How can a small protein grip a site that mixes backbone hydrogen-bonding groups, greasy side chains and charges? A strand of the plastocyanin-like domain-containing protein from Nitrososphaerota poses this problem for a 77-residue minibinder. All structures and binding effects here are computed, not measured, and may be mistaken.

Target sequence: MKKHIAHGLYGAYIVDPKEPREPAEEFVFILNGFDTDFDAENNFYAANTIPFYYQHHPVEINTNQNIRAYVVNILEFDAVNNFHLHGTLFHHYPAGTDTVPSGYNDMLTMSQGDRQILEFNYKYPGLYMFHAHNTEFSEKGWVSSFLVKENTDDYGTQVEYDDII

Starting binder: QAELDQLIYVVPYRSLEDFDRKAEAVALEVAREVDALNDGEVEEYTIRQVLPGPPNPQRTVTLDVRRVGNSFELRQR

Predicted starting complex, target first:
């Protein structure tokens, strides 16, 4: 099992509720590490397989859009992982089995095998980071951004985004 | 009503065929955890299989689970 996860041969199953949740733009982030030389120490970390991917390809969303993120931590060899969100707070649901959130926070610490549903919304456009709070993990690839665009008005006016917040 | 609103399982797989077989195990486990079926009753489970990406392609697997006495079995559609 650990070798398959460490080599990126994994997936997630989501069993949706019978009663639909509120509409939201949904994302899945599977947090993992890579032990490329099999010494039980990770060389890289990622959200969704590829280190640094969402740093170079920010996830595009809109202001006042409800976001639902399914976060799954399958990191091996390190005791904990994190999900830290800039620019807003999230409600989170432990294990994904409750309809009532357990907290309202900007950072989540996750043990191995933990999975959470996070729900949040941005009020202002910008480039907002989300990453491991553990600096080593973020420096080695678990670092990402949401690019939040302001919804256009009836004329299609766009708001320019130019800074990370 | 402690209904199971949503589950996320982490599963290893070696092929897409193994991934589909794991969906069956997930459906059976959900049926056991919820424990809401009476003998002979059938529940339909829709399971999203999500690959780690990027992109994160999803496949939907729909399975019927029947309670048979004190156990559960899959019903083909």
């Amino acid at each position: 099992m650990k070798k398959h996860i460490a080599h990126g041969l994994y997936g997630a199953y989501i069993v949706d509720p019978k009663e639909p949740r509120e509409p939201a733009e949904e994302f899945v982030f599977i947090l993992n590490g890579f032990d490329t030389d099999f010494d039980a120490e990770n060389n890289f970390y990622a959200a969704n397989t590829i280190p640094f991917y969402y740093q170079h390809h920010p996830v595009e969303i809109n202001t006042n859009q409800n976001i639902r993120a399914y976060v799954v931590n399958i990191l091996e060899f390190d005791a904990v992982n994190n999900f830290h969100l800039h620019g807003t707070l999230f409600h989170h649901y432990p294990a994904g089995t409750d309809t009532v959130p357990s907290g309202y926070n900007d950072m989540l610490t996750m043990s191995q095998g933990d999975r959470q549903i996070l729900e949040f919304n941005y009020k202002y456009p910008g480039l907002y980071m989300f990453h491991a709070h553990n600096t080593e993990f973020s420096e080695k690839g678990w670092v990402s951004s949401f690019l939040v665009k302001e919804n256009t008005d009836d004329y299609g006016t766009q708001v320019e985004y130019d800074d990370i917040i | 009503q402690a209904e199971l609103d949503q589950l996320i399982y982490v599963v290893p797989y070696r092929s897409l065929e193994d991934f589909d077989r794991k969906a069956e195990a997930v459906a059976l486990e959900v049926a056991r955890e919820v424990d809401a079926l009476n003998d002979g009753e059938v529940e339909e489970y829709t399971i999203r299989q999500v690959l780690p990406g990027p992109p994160n392609p999803q496949r939907t697997v729909t399975l019927d689970v029947r309670r048979v006495g004190n156990s559960f079995e899959l019903r083909q559609r």

Each step edits the working design, the best binder so far.

Problem: What does V11L, in the binder's first strand, do?

Solution: It ranks about the same and is not kept. Leucine, like valine, makes a backbone hydrogen bond with target Gly11 and touches target Tyr13, so the extra carbon apparently adds little.

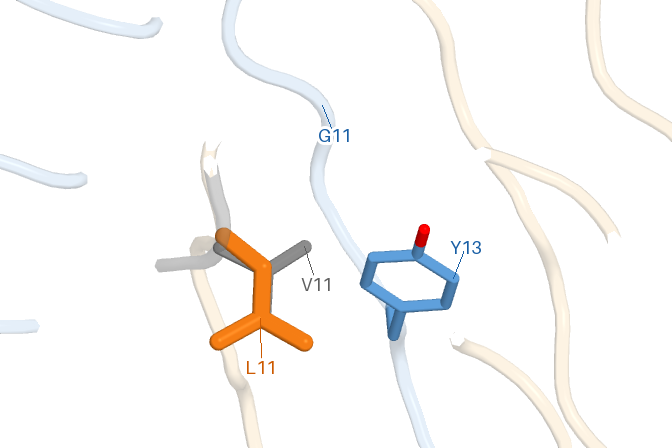
V11L beside target Gly11 and Tyr13, with the old side chain gray, the new orange and the target blue. Throughout, dashed lines are the polar contacts of just the one model drawn; only those that persist from model to model count as bonds in the text.

Problem: How does Q49A, in the second strand, fare?

Solution: It scores far above the start and becomes the working design. Both side chains meet target Tyr13, but a small methyl group may suit that ring better than a long, polar amide. Binder Val10 and Pro12 also gain contact with target Tyr10.

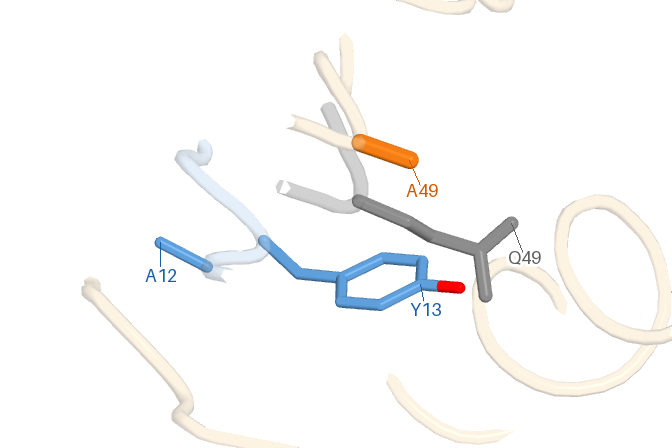
Q49A beside target Ala12 and Tyr13.

Problem: What follows from L7Y, in the first strand?

Solution: Predicted affinity is far lower. Leucine rests against target Val15 and pairs with its backbone. Tyrosine loses both interactions and only grazes target Tyr13 and Ile14, suggesting that its rigid ring disrupts strand pairing.

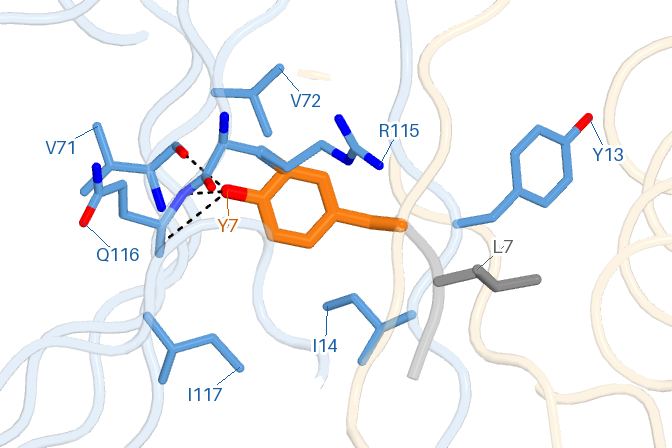
L7Y with target Tyr13, Ile14 and Arg115.

Problem: Does the neighboring isomer swap, I8L, matter?

Solution: It ranks far worse. Isoleucine touches target Tyr70 and Arg115, and its backbone hydrogen-bonds to the arginine. Leucine keeps target Tyr70 but trades Arg115 for Ile14 and Ala95. Isoleucine's strand-favoring branching may help position this segment.

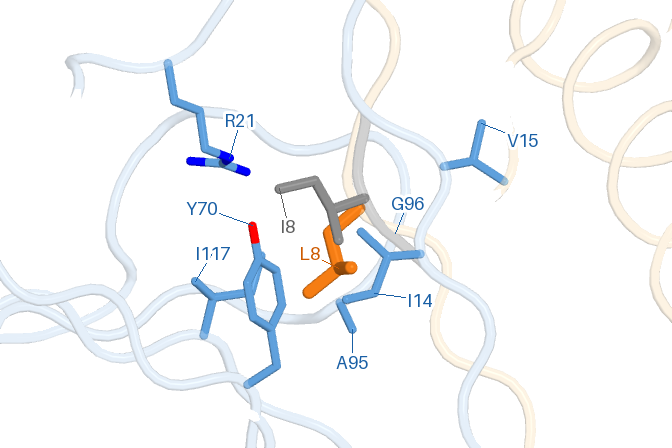
I8L near target Ile14, Tyr70 and Ala95, with the old binder overlaid on the new pose.

Problem: What about I8W+V11T+V30F+Q58M, spanning first strand, helix and a loop?

Solution: This is a far poorer predicted binder. Tryptophan reaches more target surface, and Phe30 on the binder shifts from target Tyr13 to Val15. Methionine loses glutamine's hydrogen bond to the target Val28 backbone. No single edit can be blamed.

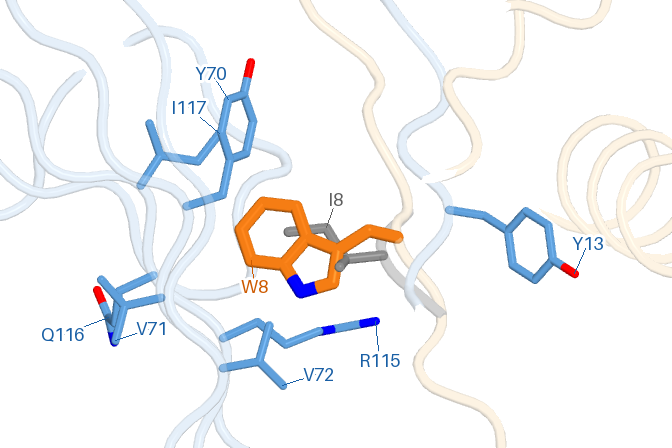
I8W with target Tyr70, Val72, Arg115 and Ile117.

Problem: Where does I47L, in the second strand, rank?

Solution: It ranks worse. Leucine retains contact with target Tyr13 and adds target Val15, which binder Val34 stops touching. These contacts do not clearly explain the drop.

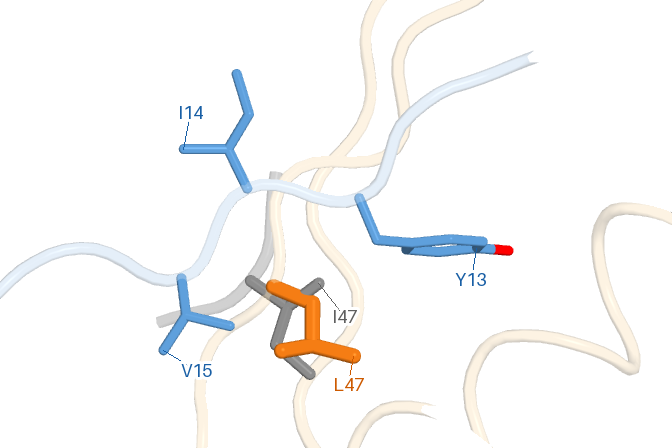
I47L beside target Tyr13, Ile14 and Val15.

Problem: How does Y13F+R14K+I47M+L51R, in a loop and the second strand, compare?

Solution: It scores below the working design. Phenylalanine lacks the hydroxyl of binder Tyr13 and loses the hydrogen bond to target Tyr13. Binder Arg51 gives up leucine's contact with target Leu9, lysine finds no lasting partner, and methionine adds target Val15. Either loss could contribute.

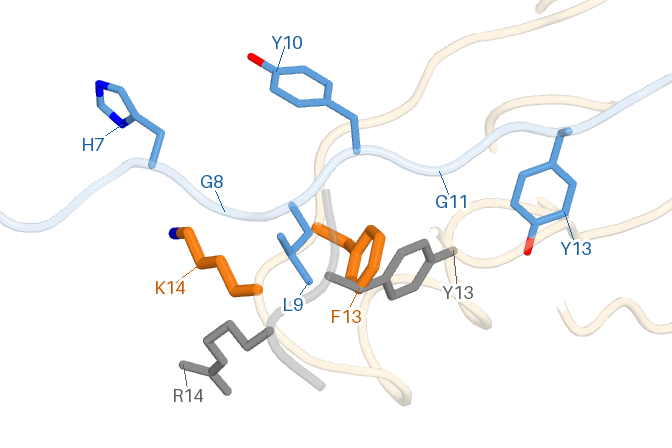
Y13F and R14K near target His7, Leu9 and Tyr13.

Problem: What comes of L4F+L7M+R14Q+N56Q, in loops and the first strand?

Solution: Predicted affinity is higher, and all four edits enter the working design. Binder Phe4 settles against target Val15, which leucine only brushed, while flexible Met7 preserves the strand pairing there. Binder Gln14 and Gln56 make little or no contact. Better nonpolar coverage of the valine is plausible, but no edit is isolated.

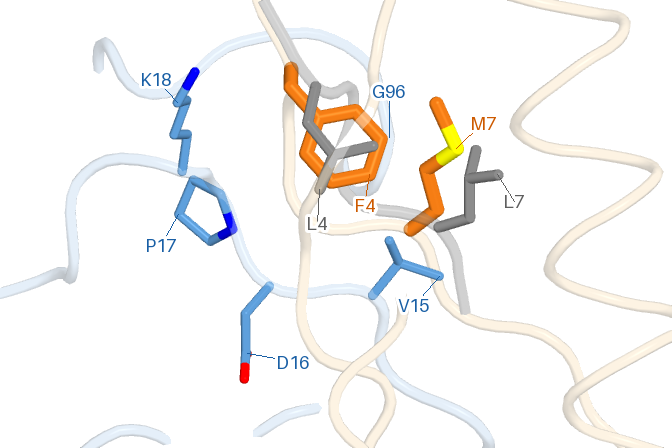
L4F and L7M near target Val15, Asp16 and Pro17.

Problem: What does I8W+Y13M+V30F+G53I do across first strand, helix and loops?

Solution: The design ranks far worse. Tryptophan again spreads widely, and isoleucine reaches target Gly8 and Thr49. However, binder Met13 and Phe30 both lose contact with target Tyr13, and binder Phe4 and Met7 no longer press against target Val15. Added bulk may distort the fit.

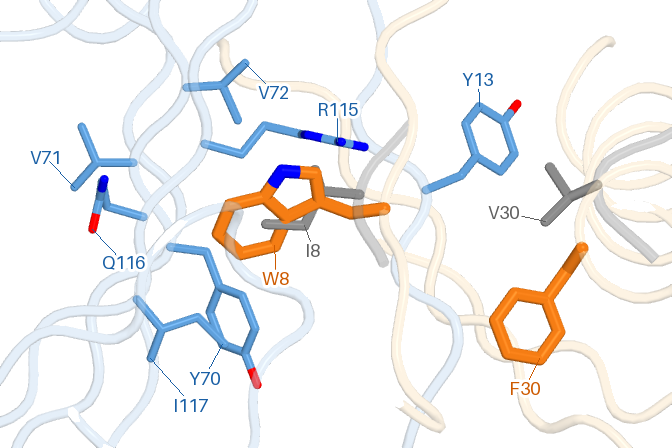
I8W and V30F with target Tyr13, Tyr70 and Arg115.

Problem: How does Q6I+V11N+A27V+Q58M, in loops, first strand and helix, fare?

Solution: It is a poorer predicted binder. Binder Gln6 hydrogen-bonds to target Asp16, Arg21 and Tyr70, and binder Gln58 to the backbone of target Glu26 and Val28. Their nonpolar replacements lose these bonds, a likely cost. Binder Val27 gains contact with target Tyr13 as binder Asn11 loses it.

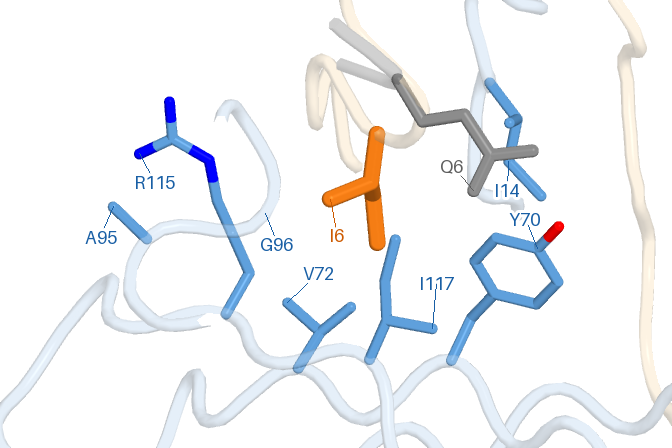
Q6I near target Tyr70, Gly96 and Ile117.

Problem: What is the effect of F4L+K22R+R66K+S71G, in a loop, the helix and the later strands?

Solution: Predicted affinity is much lower. Leucine gives up phenylalanine's contact with target Val15, and binder Tyr13 lets go of target Tyr13. The other edited positions have little or no target contact, though they could affect the fold.

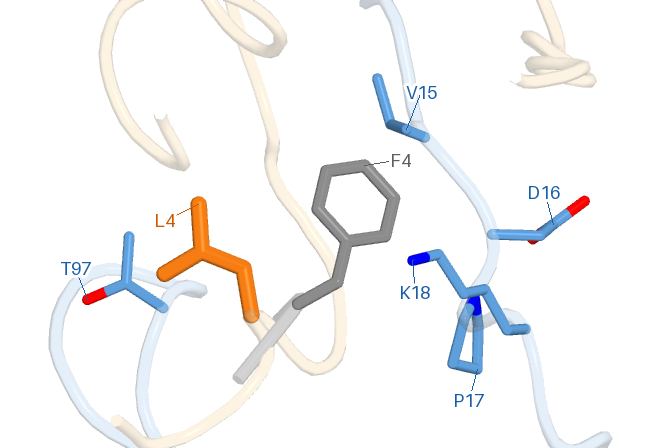
F4L near target Val15 and Thr97.

Problem: What happens with F4L+M7L+Q14R+A49S, three reversions plus a second-strand edit?

Solution: It scores far below the working design. Binder Leu4 again misses target Val15, Leu7 keeps the pairing, and Arg14 has no stable partner. Serine still meets target Tyr13, but binder Tyr13 and Val30 leave it. A hydroxyl may suit this spot less than alanine's methyl, although the reversions confound that reading.

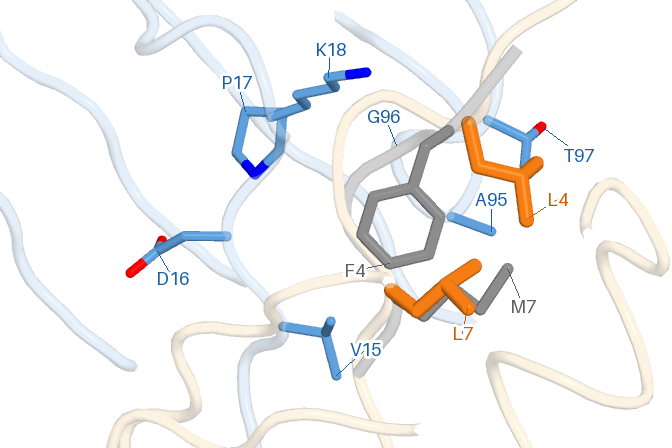
M7L and F4L near target Val15, Pro17 and Gly96.

Problem: How does V10A, in the first strand, compare?

Solution: It ranks far worse. Valine nestles against target Tyr10 and Val72, which alanine scarcely reaches. Trimming it probably leaves a hydrophobic patch unfilled.

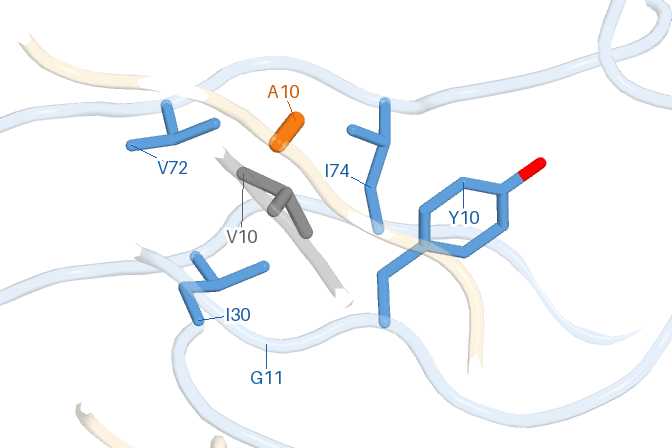
V10A with target Tyr10, Val72 and Ile74.

Problem: What about V30L+T46K+R48I+P54L, across helix, second strand and a loop?

Solution: It scores far below the working design, and its placement is too uncertain to read contacts from. Isoleucine cannot form the salt bridges that binder Arg48 makes with target Asp16 and Glu26, one possible cause among four edits.

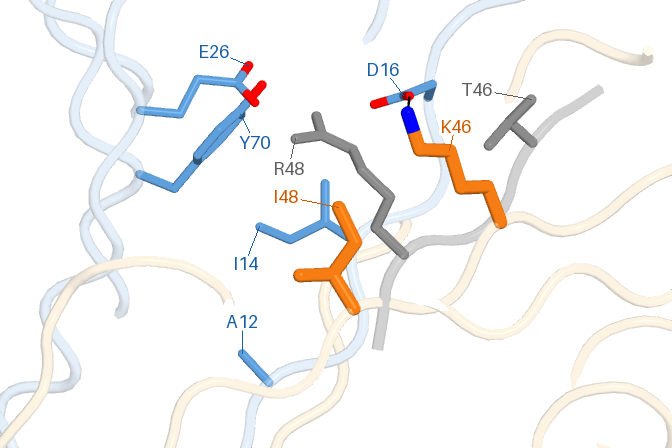
R48I and T46K with target Asp16, Glu26 and Tyr70.

Problem: Where does I8L+Y13F+Q14R+A49I, in the first two strands and a loop, land?

Solution: Predicted affinity is lower. Leucine holds on to target Arg115 this time, and binder Ile49 still meets target Tyr13. Phenylalanine loses the hydrogen bond to that tyrosine, while the new arginine stays unengaged. The lost bond may matter, but the effects cannot be separated.

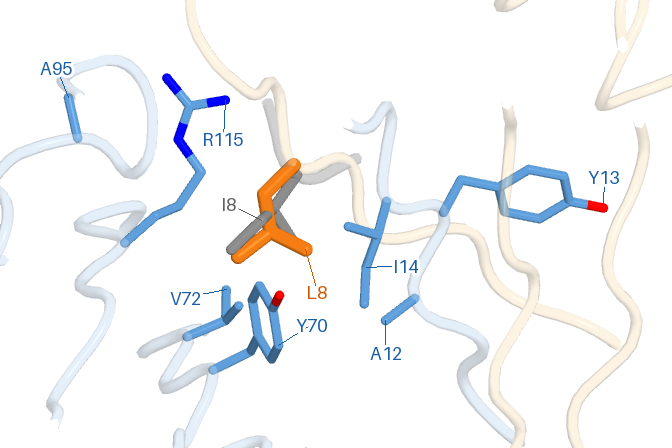
I8L with target Tyr70, Val72 and Arg115.

Problem: What results from F4Y+A23I+P55E+Q58I, in loops and the helix?

Solution: The result is a far poorer predicted binder. Tyrosine adds a hydrogen bond to the target Asp16 backbone, and binder Ile23 reaches target Tyr13. Yet binder Glu55 loses proline's contact with target Ile50, and binder Ile58 loses glutamine's bonds to the target backbone. These losses may outweigh the gains.

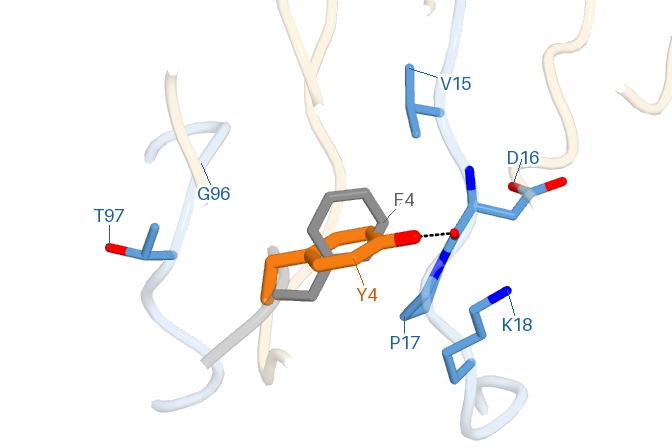
F4Y near target Val15, Asp16 and Pro17.

Problem: How does Q6F+Q14K+V34L+V50I, in loops, helix and second strand, rank?

Solution: It ranks worse. Phenylalanine touches target Gly96 but cannot reproduce glutamine's hydrogen bonds. The other edited positions keep their contacts, with isoleucine adding target Ile14, so the lost polar network is the likeliest cause.

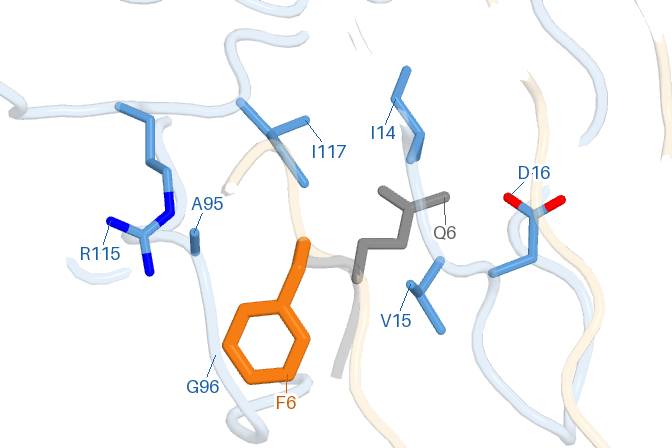
Q6F near target Asp16, Gly96 and Ile117.

Problem: What does the loop edit Q14G do?

Solution: Predicted affinity is far lower. Glutamine only skims target Leu9 and glycine has no lasting contact, so direct interactions explain little. Glycine may loosen the loop, as neighboring binder Tyr13 loses its hydrogen bond to target Tyr13.

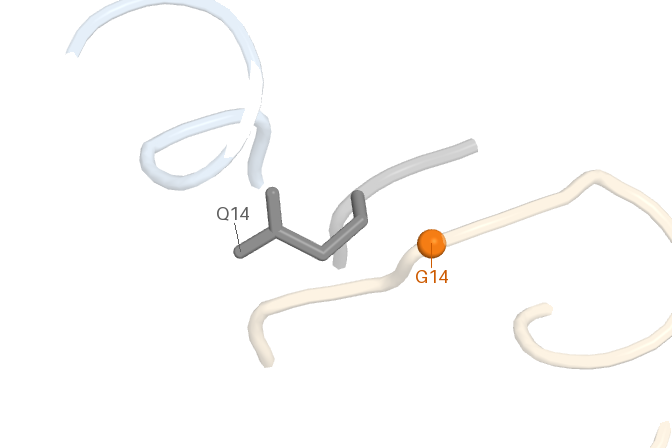
Q14G, with the old binder overlaid on the new pose and no target residue close enough to draw.

The best design overall carries Q49A and L4F+L7M+R14Q+N56Q. It ranks far better than the start, with a confidently predicted interface.

Final binder: QAEFDQMIYVVPYQSLEDFDRKAEAVALEVAREVDALNDGEVEEYTIRAVLPGPPQPQRTVTLDVRRVGNSFELRQR

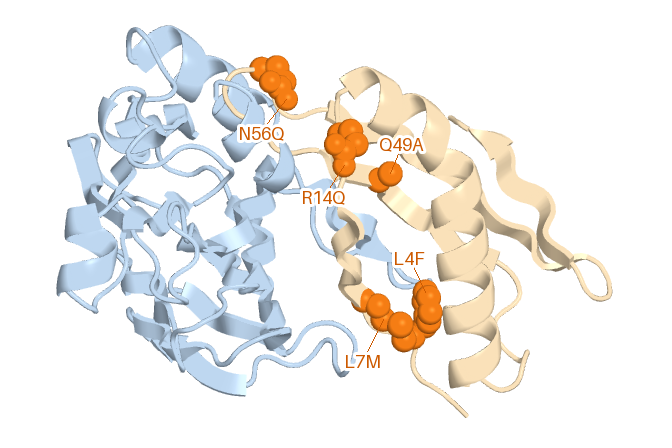
The final complex, with the target pale blue, the binder pale orange and side chains changed from the start as orange spheres.

The predictions favor a binder whose first two strands and adjoining loop pair with the target backbone from Leu9 to Asp16. Around target Tyr13, they favor small alanine at binder position 49, supported by Val30, Ile47 and a hydrogen-bonding Tyr13. Branched, nonpolar Ile8 and Val10 suit the binder's first strand, while binder Phe4 and Met7 cover target Val15.

The polar rim appears to want binder Gln6 and Gln58 for hydrogen bonds and Arg48 for salt bridges, though that evidence comes from combined edits. On the binder, the predictions argue against tyrosine at 7, leucine at 8 or 47, alanine at 10 and glycine at 14, and against adding bulk merely to touch more surface.